The target is an acyltransferase from Chloroflexota.

Target sequence: MLSVVGDGTFLPFRASLFMTTVMDNSMVAQNTCLQMCVVGRNTFIGAGTTFTDYNLIPTPIRARDGEGQLRPSNRPVMGGCVGHNCRLGSGLIVFPARMIESDVVLVASREQRIIQRDVSYEESDHHWMKAGSLHRRLYPRRGETEVESW

Starting nanobody, numbered sequentially rather than by an antibody scheme: QVQLVESGGGSVQAGGSLRLSCAASGNTSDISFMGWFRQAPGKEREGVAALRINTGRKYYADSVKGRFTVSLDNAKNTVYLQMNSLKPEDTALYYCAALDPRKTYGSSRKSKFDYWGQGTQVTVSA

Co-folded model of the target and the binder:
């Protein structure tokens, strides 16, 4: 489906990829819909998670640039971007053009099914999970000292 | 710029309660995540409780679950930490912190949270 899949990546039944790149050693679980997305290495996306790619009210899709500023994309459709070493739960709905930073863990719940904004490493759920320290930070920001304390 | 002002710290006997407040002022519209951290003498700073602003999702350290409650008053841009059943091991300097997603993509960002308060002391005597 006009998609690129890296080595060692697992796509079980009913994973749907359209105009999407999934890098090496990742998993896109069952019934997960990825349209116009980029997914980094060593990333798990839980079953039934959807990255939407257009606004139902046809306002411009806005995305953050390298300076962190929201800019209109001048495109009617745009998927999401997931970094490396991410763990995304099942049944999430991510809004168009949202970015999930590398090393982020998102657990789905009643309070966290709709991901309306970009998600940074500091917002990751693993910081608050009992075994969360086992999820090591592998992709710190450029120029950042690799400090494990949060 | 955002400023964070903590209040409500003090001394209390074990089993007592305190309520900390963190009032945010300035350009707060994009703040996505606010939390409470603490640092006891000789220990590293640790997360206590936090809240994702747009969903209301709450987080607690295992050591405080069932005893502490974080909440948000959107109208006042204030995050609260209700601390019940306090123990001597809760004695620490408590900090409020906030995350500005506009700064996540900057090439020179070095701290994990963008704004920190000055801290408020909580002392729990046996």
């Amino acid at each position: 489906m006009l998609s690129v899949v890296g080595d060692g990546t697992f796509l079980p039944f009913r994973a749907s990829l359209f105009m999407t790149t999934v890098m090496d050693n990742s998993m896109v679980a069952q019934n997960t819909c990825l349209q116009m997305c980029v997914v980094g290495r060593n990333t798990f996306i839980g079953a039934g998670t959807t990255f939407t790619d257009y606004n139902l009210i046809p306002t411009p899709i806005r995305a953050r640039d390298g300076e962190g500023q929201l800019r209109p994309s001048n495109r009617p459709v745009m998927g999401g971007c997931v970094g490396h070493n991410c763990r995304l739960g099942s049944g999430l709905i991510v809004f168009p053009a949202r970015m999930i930073e590398s090393d982020v863990v998102l657990v789905a719940s009643r309070e966290q099914r709709i991901i309306q904004r970009d998600v940074s490493y500091e917002e990751s759920d693993h910081h608050w999970m009992k075994a969360g320290s086992l999820h090591r930070r592998l992709y710190p920001r450029r120029g950042e000292t690799e400090v494990e304390s949060w | 710029q955002v400023q964070l002002v903590e209040s409500g710290g003090g001394s209390v006997q074990a089993g007592g309660s305190l309520r900390l407040s963190c009032a945010a002022s300035g350009n707060t519209s994009d703040i996505s995540f606010m939390g409470w951290f603490r640092q006891a003498p000789g220990k590293e700073r640790e997360g206590v409780a936090a809240l994702r602003i747009n969903t209301g999702r709450k987080y607690y350290a295992d050591s405080v679950k069932g005893r502490f409650t974080v909440s948000l008053d959107n109208a006042k841009n204030t995050v609260y930490l209700q601390m019940n059943s306090l123990k001597p091991e809760d004695t620490a300097l408590y900090y409020c912190a906030a995350l500005d997603p506009r700064k996540t993509y900057g090439s020179s960002r070095k701290s994990k949270f963008d704004y920190w308060g000055q801290g408020t002391q909580v002392t729990v005597s046996a």

All structures and outcomes here are computed, and none has been confirmed by experiment.

With F33→W, predicted binding weakens sharply. The binder's F33, in CDR1, packs against E123 on a target helix. The tryptophan variant has no reliable pose, so its contacts are unknown, but the larger ring may not fit. The starting sequence remains the working design.

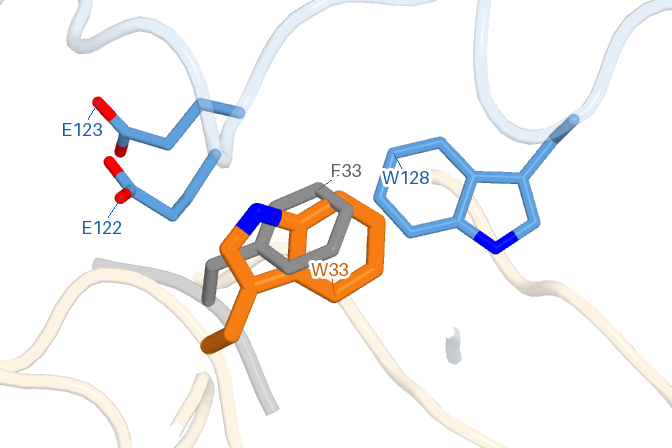
F33→W near target E122, E123 and W128, with the old side chain gray, the new one orange and target residues blue. The close-ups each come from a single predicted structure, whose polar contacts are dashed; the description keeps to bonds found in a majority of the models.

Here's what Y59→W/Y105→N does to this binder: it greatly lowers predicted affinity. In CDR2, Y59 hydrogen-bonds to target Q112 and D125 and rests against D125 and W128. In CDR3, Y105 lies against target R64, G68, M99 and D118, hydrogen-bonding to the last. Both hydroxyls are removed and no dependable pose remains, so either mutation could be responsible. Neither is kept.

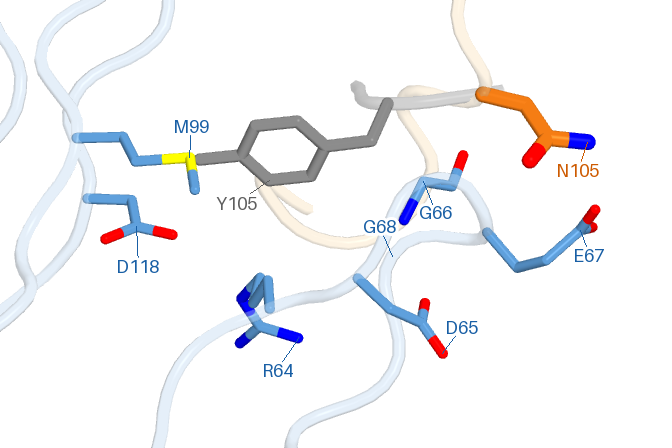
Y105→N, overlaid on the earlier pose, near target R64, G68, M99 and D118.

For the L99→P/R109→F variant, the interface is predicted to bind far worse. In CDR3, L99 packs against target E122 and E123, while R109 forms a salt bridge with E122. Phenylalanine cannot supply that charge, and proline may distort the loop. The binder can no longer be placed with confidence, and both mutations are dropped.

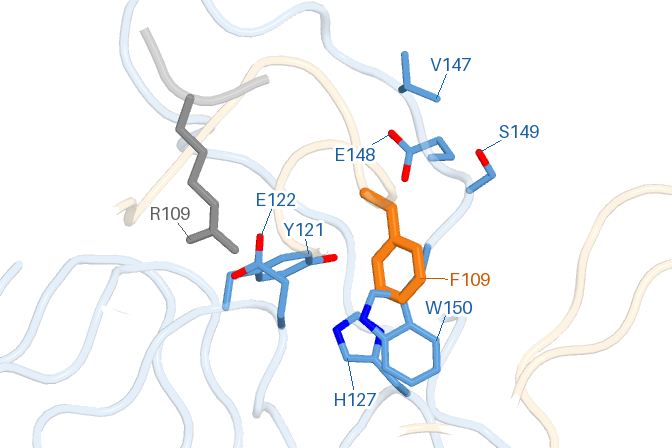
R109→F, overlaid on the earlier pose, near target E122, H127 and W150.

A first look at I31→T suggests that it hurts predicted binding. I31, in CDR1, only grazes target R117, and threonine makes no consistent contact. So small a change in contacts hardly explains the loss, although isoleucine might help shape the loop. I31 stays.

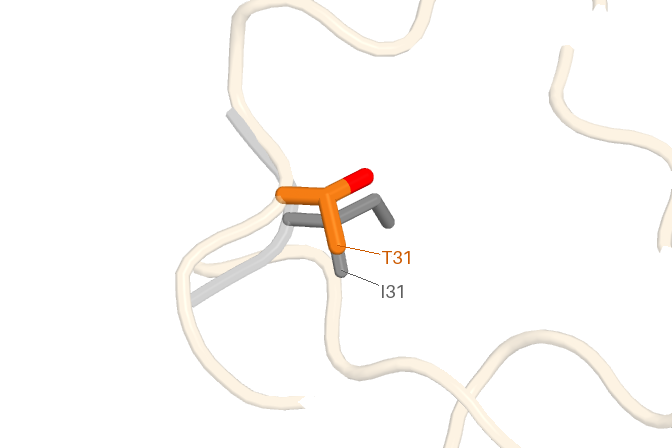
I31→T, with no target residue close enough to be drawn.

With D30→Y/G106→N, modelled binding weakens greatly. D30 in CDR1 brushes target R64 and R117, and G106 in CDR3 brushes G66. The variant has no trustworthy pose. Removing a negative charge near two arginines could matter, as could restricting a flexible glycine position. The pair is discarded.

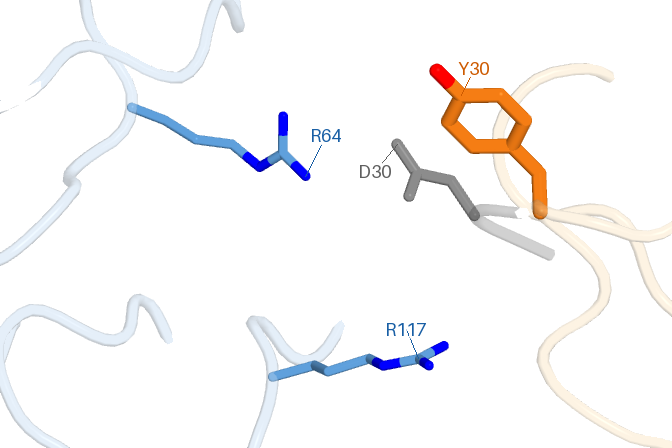
D30→Y near target R64 and R117.

S107→Y/K112→Q lowers this binder's predicted affinity by a wide margin. Both sites are in CDR3. S107 scarcely reaches target R142, whereas K112 lies against E122, S149 and W150 and hydrogen-bonds to the S149 backbone. Glutamine is shorter and uncharged, and tyrosine adds bulk. With no settled pose, the cause stays open, and the working design is unchanged.

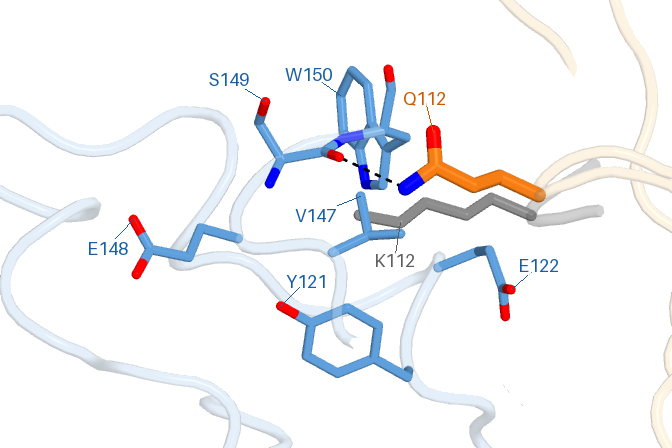
K112→Q near target E122, S149 and W150.

For the R102→S/R109→F variant, the modelled interface binds much worse. R102, in CDR3, makes only glancing contact with target R64, E67 and G68, while R109 again gives up the charge that pairs with E122. No credible pose emerges. The recurring loss of R109 is suggestive, but it is not tested alone. Both arginines stay.

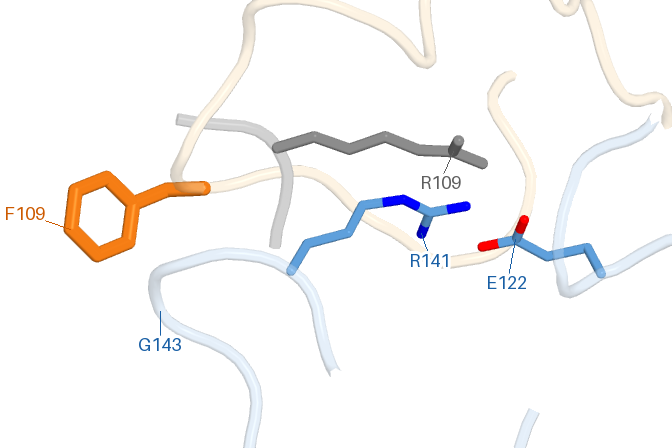
R109→F near target E122, R141 and G143.

On a quick pass, G106→P/R109→L seems to hurt predicted binding badly and leaves the pose uncertain. Leucine removes the binder's positive charge near target R141, but it also cannot form the salt bridge to E122, which may matter more. Proline could separately strain CDR3 where glycine skims target G66. Neither is carried forward.

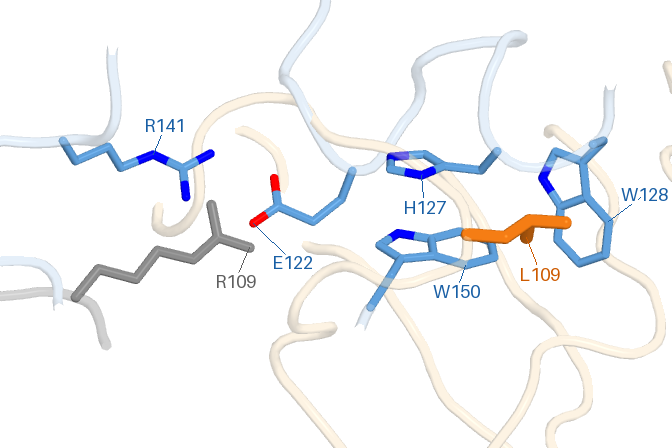
R109→L, overlaid on the earlier pose, near target E122, R141 and W150.

With Y105→S, predicted binding weakens. Serine keeps a hydroxyl, but is probably too short to reach target D118 or cover R64, G68 and M99 as the tyrosine ring does. The variant cannot be placed reliably. This single mutation supports a role for Y105, which is retained.

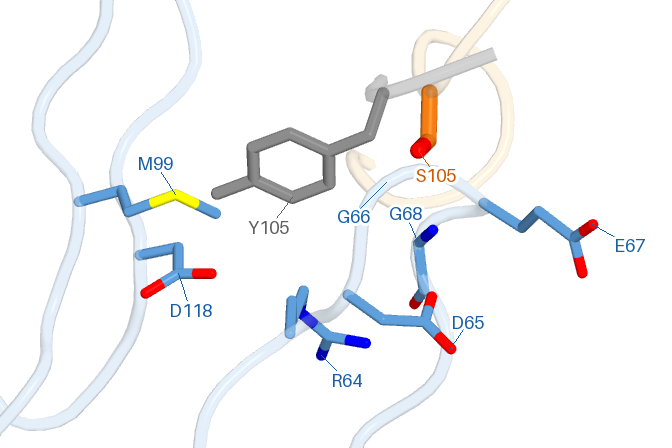
Y105→S near target R64, G68, M99 and D118.

Here's the effect of T55→R/K112→M: it lowers predicted affinity. T55 in CDR2 lightly touches target E111 and I114, and arginine is much larger. Methionine resembles lysine in shape but lacks the amine needed to donate a hydrogen bond to the target's S149 backbone. No firm pose distinguishes these explanations, and both mutations are set aside.

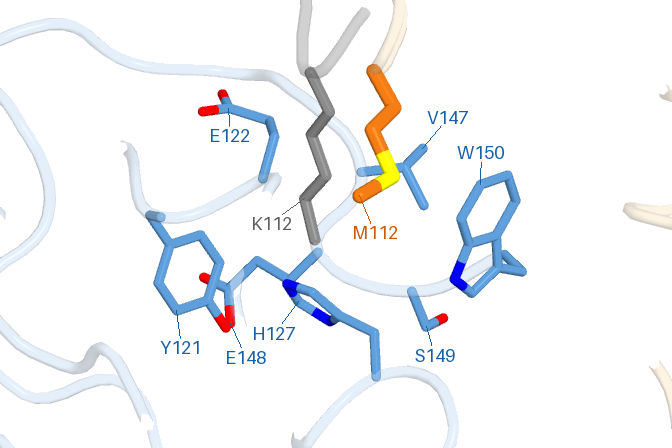
K112→M near target E122, S149 and W150.

For the F33→H/A50→M variant, the interface is expected to bind far worse. Histidine puts a more polar ring where F33 meets target E123. Methionine lengthens A50, a CDR2 residue already touching target W128, and may crowd it. The pose is too uncertain to tell which matters, so the starting sequence stands.

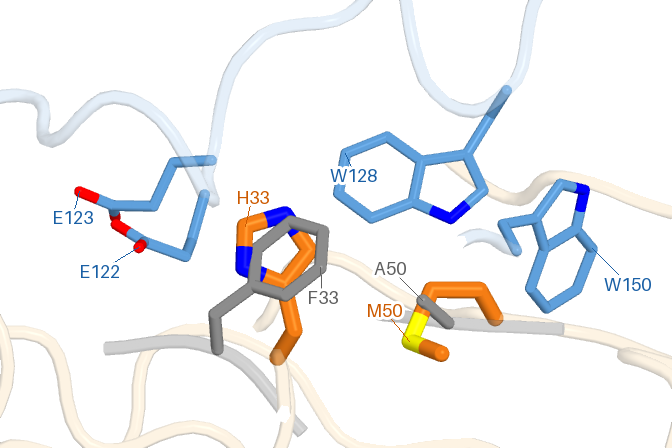
F33→H/A50→M near target E122, E123, W128 and W150.

At first glance, N54→D/T55→G seems to help predicted binding. In CDR2, N54 only grazes target Q116 and R117, whereas D54 packs against both and forms a salt bridge with R117. G55 just brushes target E111 and Q116. The gain comes despite binder R52 losing its hydrogen bonds to Q112 and the E123 backbone. The new charge pair is a plausible cause, though the two mutations are not separated. This becomes the working design.

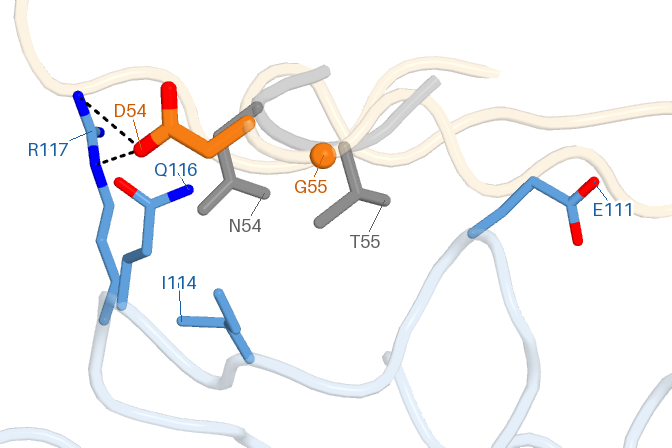
N54→D/T55→G near target E111, I114, Q116 and R117.

With D30→P/L99→V, computed binding weakens sharply. In the new working design, D30 forms a salt bridge with target R64 and a backbone hydrogen bond to R117. Proline lacks both the charge and a backbone NH, while valine shortens the side chain lying against target E122 and E123. No convincing pose remains, and neither mutation is adopted.

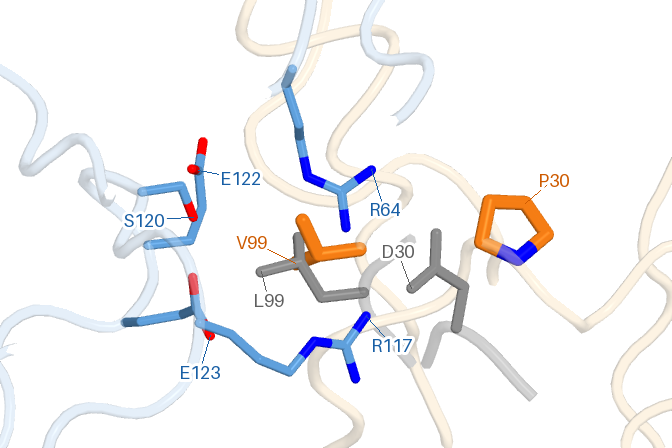
D30→P/L99→V near target R64, R117, E122 and E123.

G55→A leaves this binder's predicted affinity about the same. Alanine skims target E111 and I114, much as glycine skims E111 and Q116. Binder R52 regains its two hydrogen bonds and a salt bridge with D125, yet brings no net gain. Glycine itself therefore seems inessential at 55, but the working design keeps it.

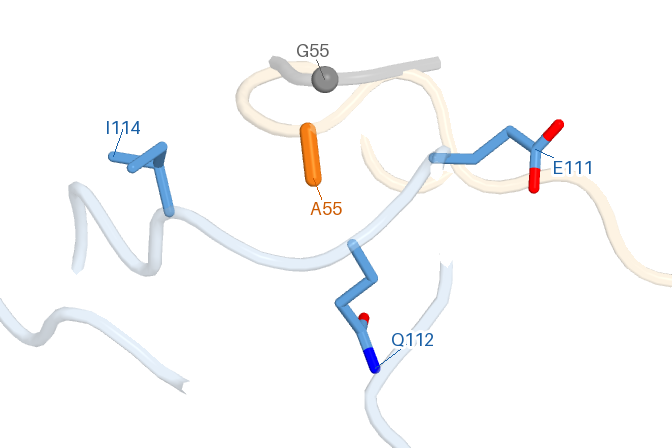
G55→A near target E111, Q112 and I114.

For the R57→K variant, the interface is predicted to bind better. R57 in CDR2 hydrogen-bonds to target S109 and packs against Q112. Lysine instead lies along E111 and Q112 and forms a salt bridge with D125. Elsewhere, binder R52 recovers its hydrogen bonds to Q112 and the E123 backbone, and P101 loses contact with target R64. Since R52's recovery accompanies no gain with G55→A, the better-placed charge is the likelier explanation. K57 joins the working design.

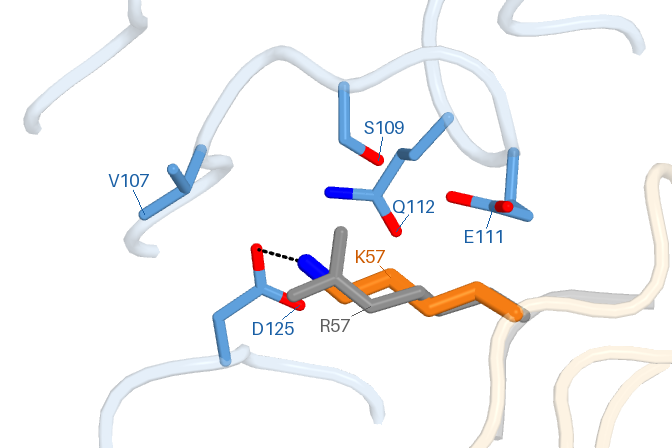
R57→K near target S109, E111, Q112 and D125.

A quick look at S32→R/S108→V suggests serious harm to predicted binding. S32 in CDR1 hydrogen-bonds to target E123, whereas arginine presses against R117, bringing like charges together. In CDR3, S108 grazes target G143, and valine makes no lasting contact. Binder D30 and I31 also lose backbone hydrogen bonds to R117, and D54 stops packing against Q116. Repulsion may displace CDR1, though valine's share is unknown. Both mutations are rejected.

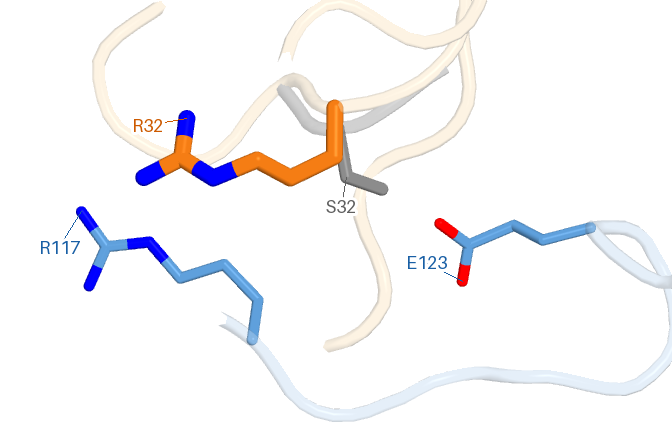
S32→R near target R117 and E123.

The best design overall carries N54→D/T55→G/R57→K. It is predicted to bind far better than the start, with moderate confidence in the modelled interface.

Final sequence: QVQLVESGGGSVQAGGSLRLSCAASGNTSDISFMGWFRQAPGKEREGVAALRIDGGKKYYADSVKGRFTVSLDNAKNTVYLQMNSLKPEDTALYYCAALDPRKTYGSSRKSKFDYWGQGTQVTVSA

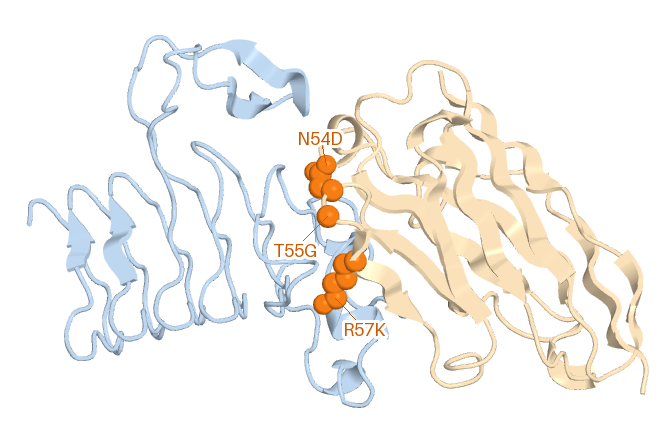
The final complex, with the target pale blue, the binder pale orange and side chains that differ from the start as orange spheres.

The predictions favor a binder that matches two differently charged regions of this target. The acidic helical residues E122, E123 and D125 pair with binder R109, R52 and K57, respectively, and lysine does better than arginine at 57. Hydroxyls on binder S32 and Y59 add hydrogen bonds there. The target's loop residue R117 takes an aspartate at 54, alongside a small residue at 55, and hydrogen-bonds to the binder backbone at 29 to 31.

Around these polar contacts, the models favor keeping the existing packing: F33 and L99 against the acidic helix, A50 and Y59 against target W128, and F37, K112 and F113 against W150, with K112 also bonding to the S149 backbone. I31 and Y105 each do better than the smaller polar replacement tested alone, although Y105 is not among the final model's main contacts.

The predictions argue against tryptophan at 33. More tentatively, because the evidence comes from paired mutations, they disfavor a positive charge facing R117, loss of the charges at 30, 109 or 112, extra bulk at 50, and proline at 30, 99 or 106.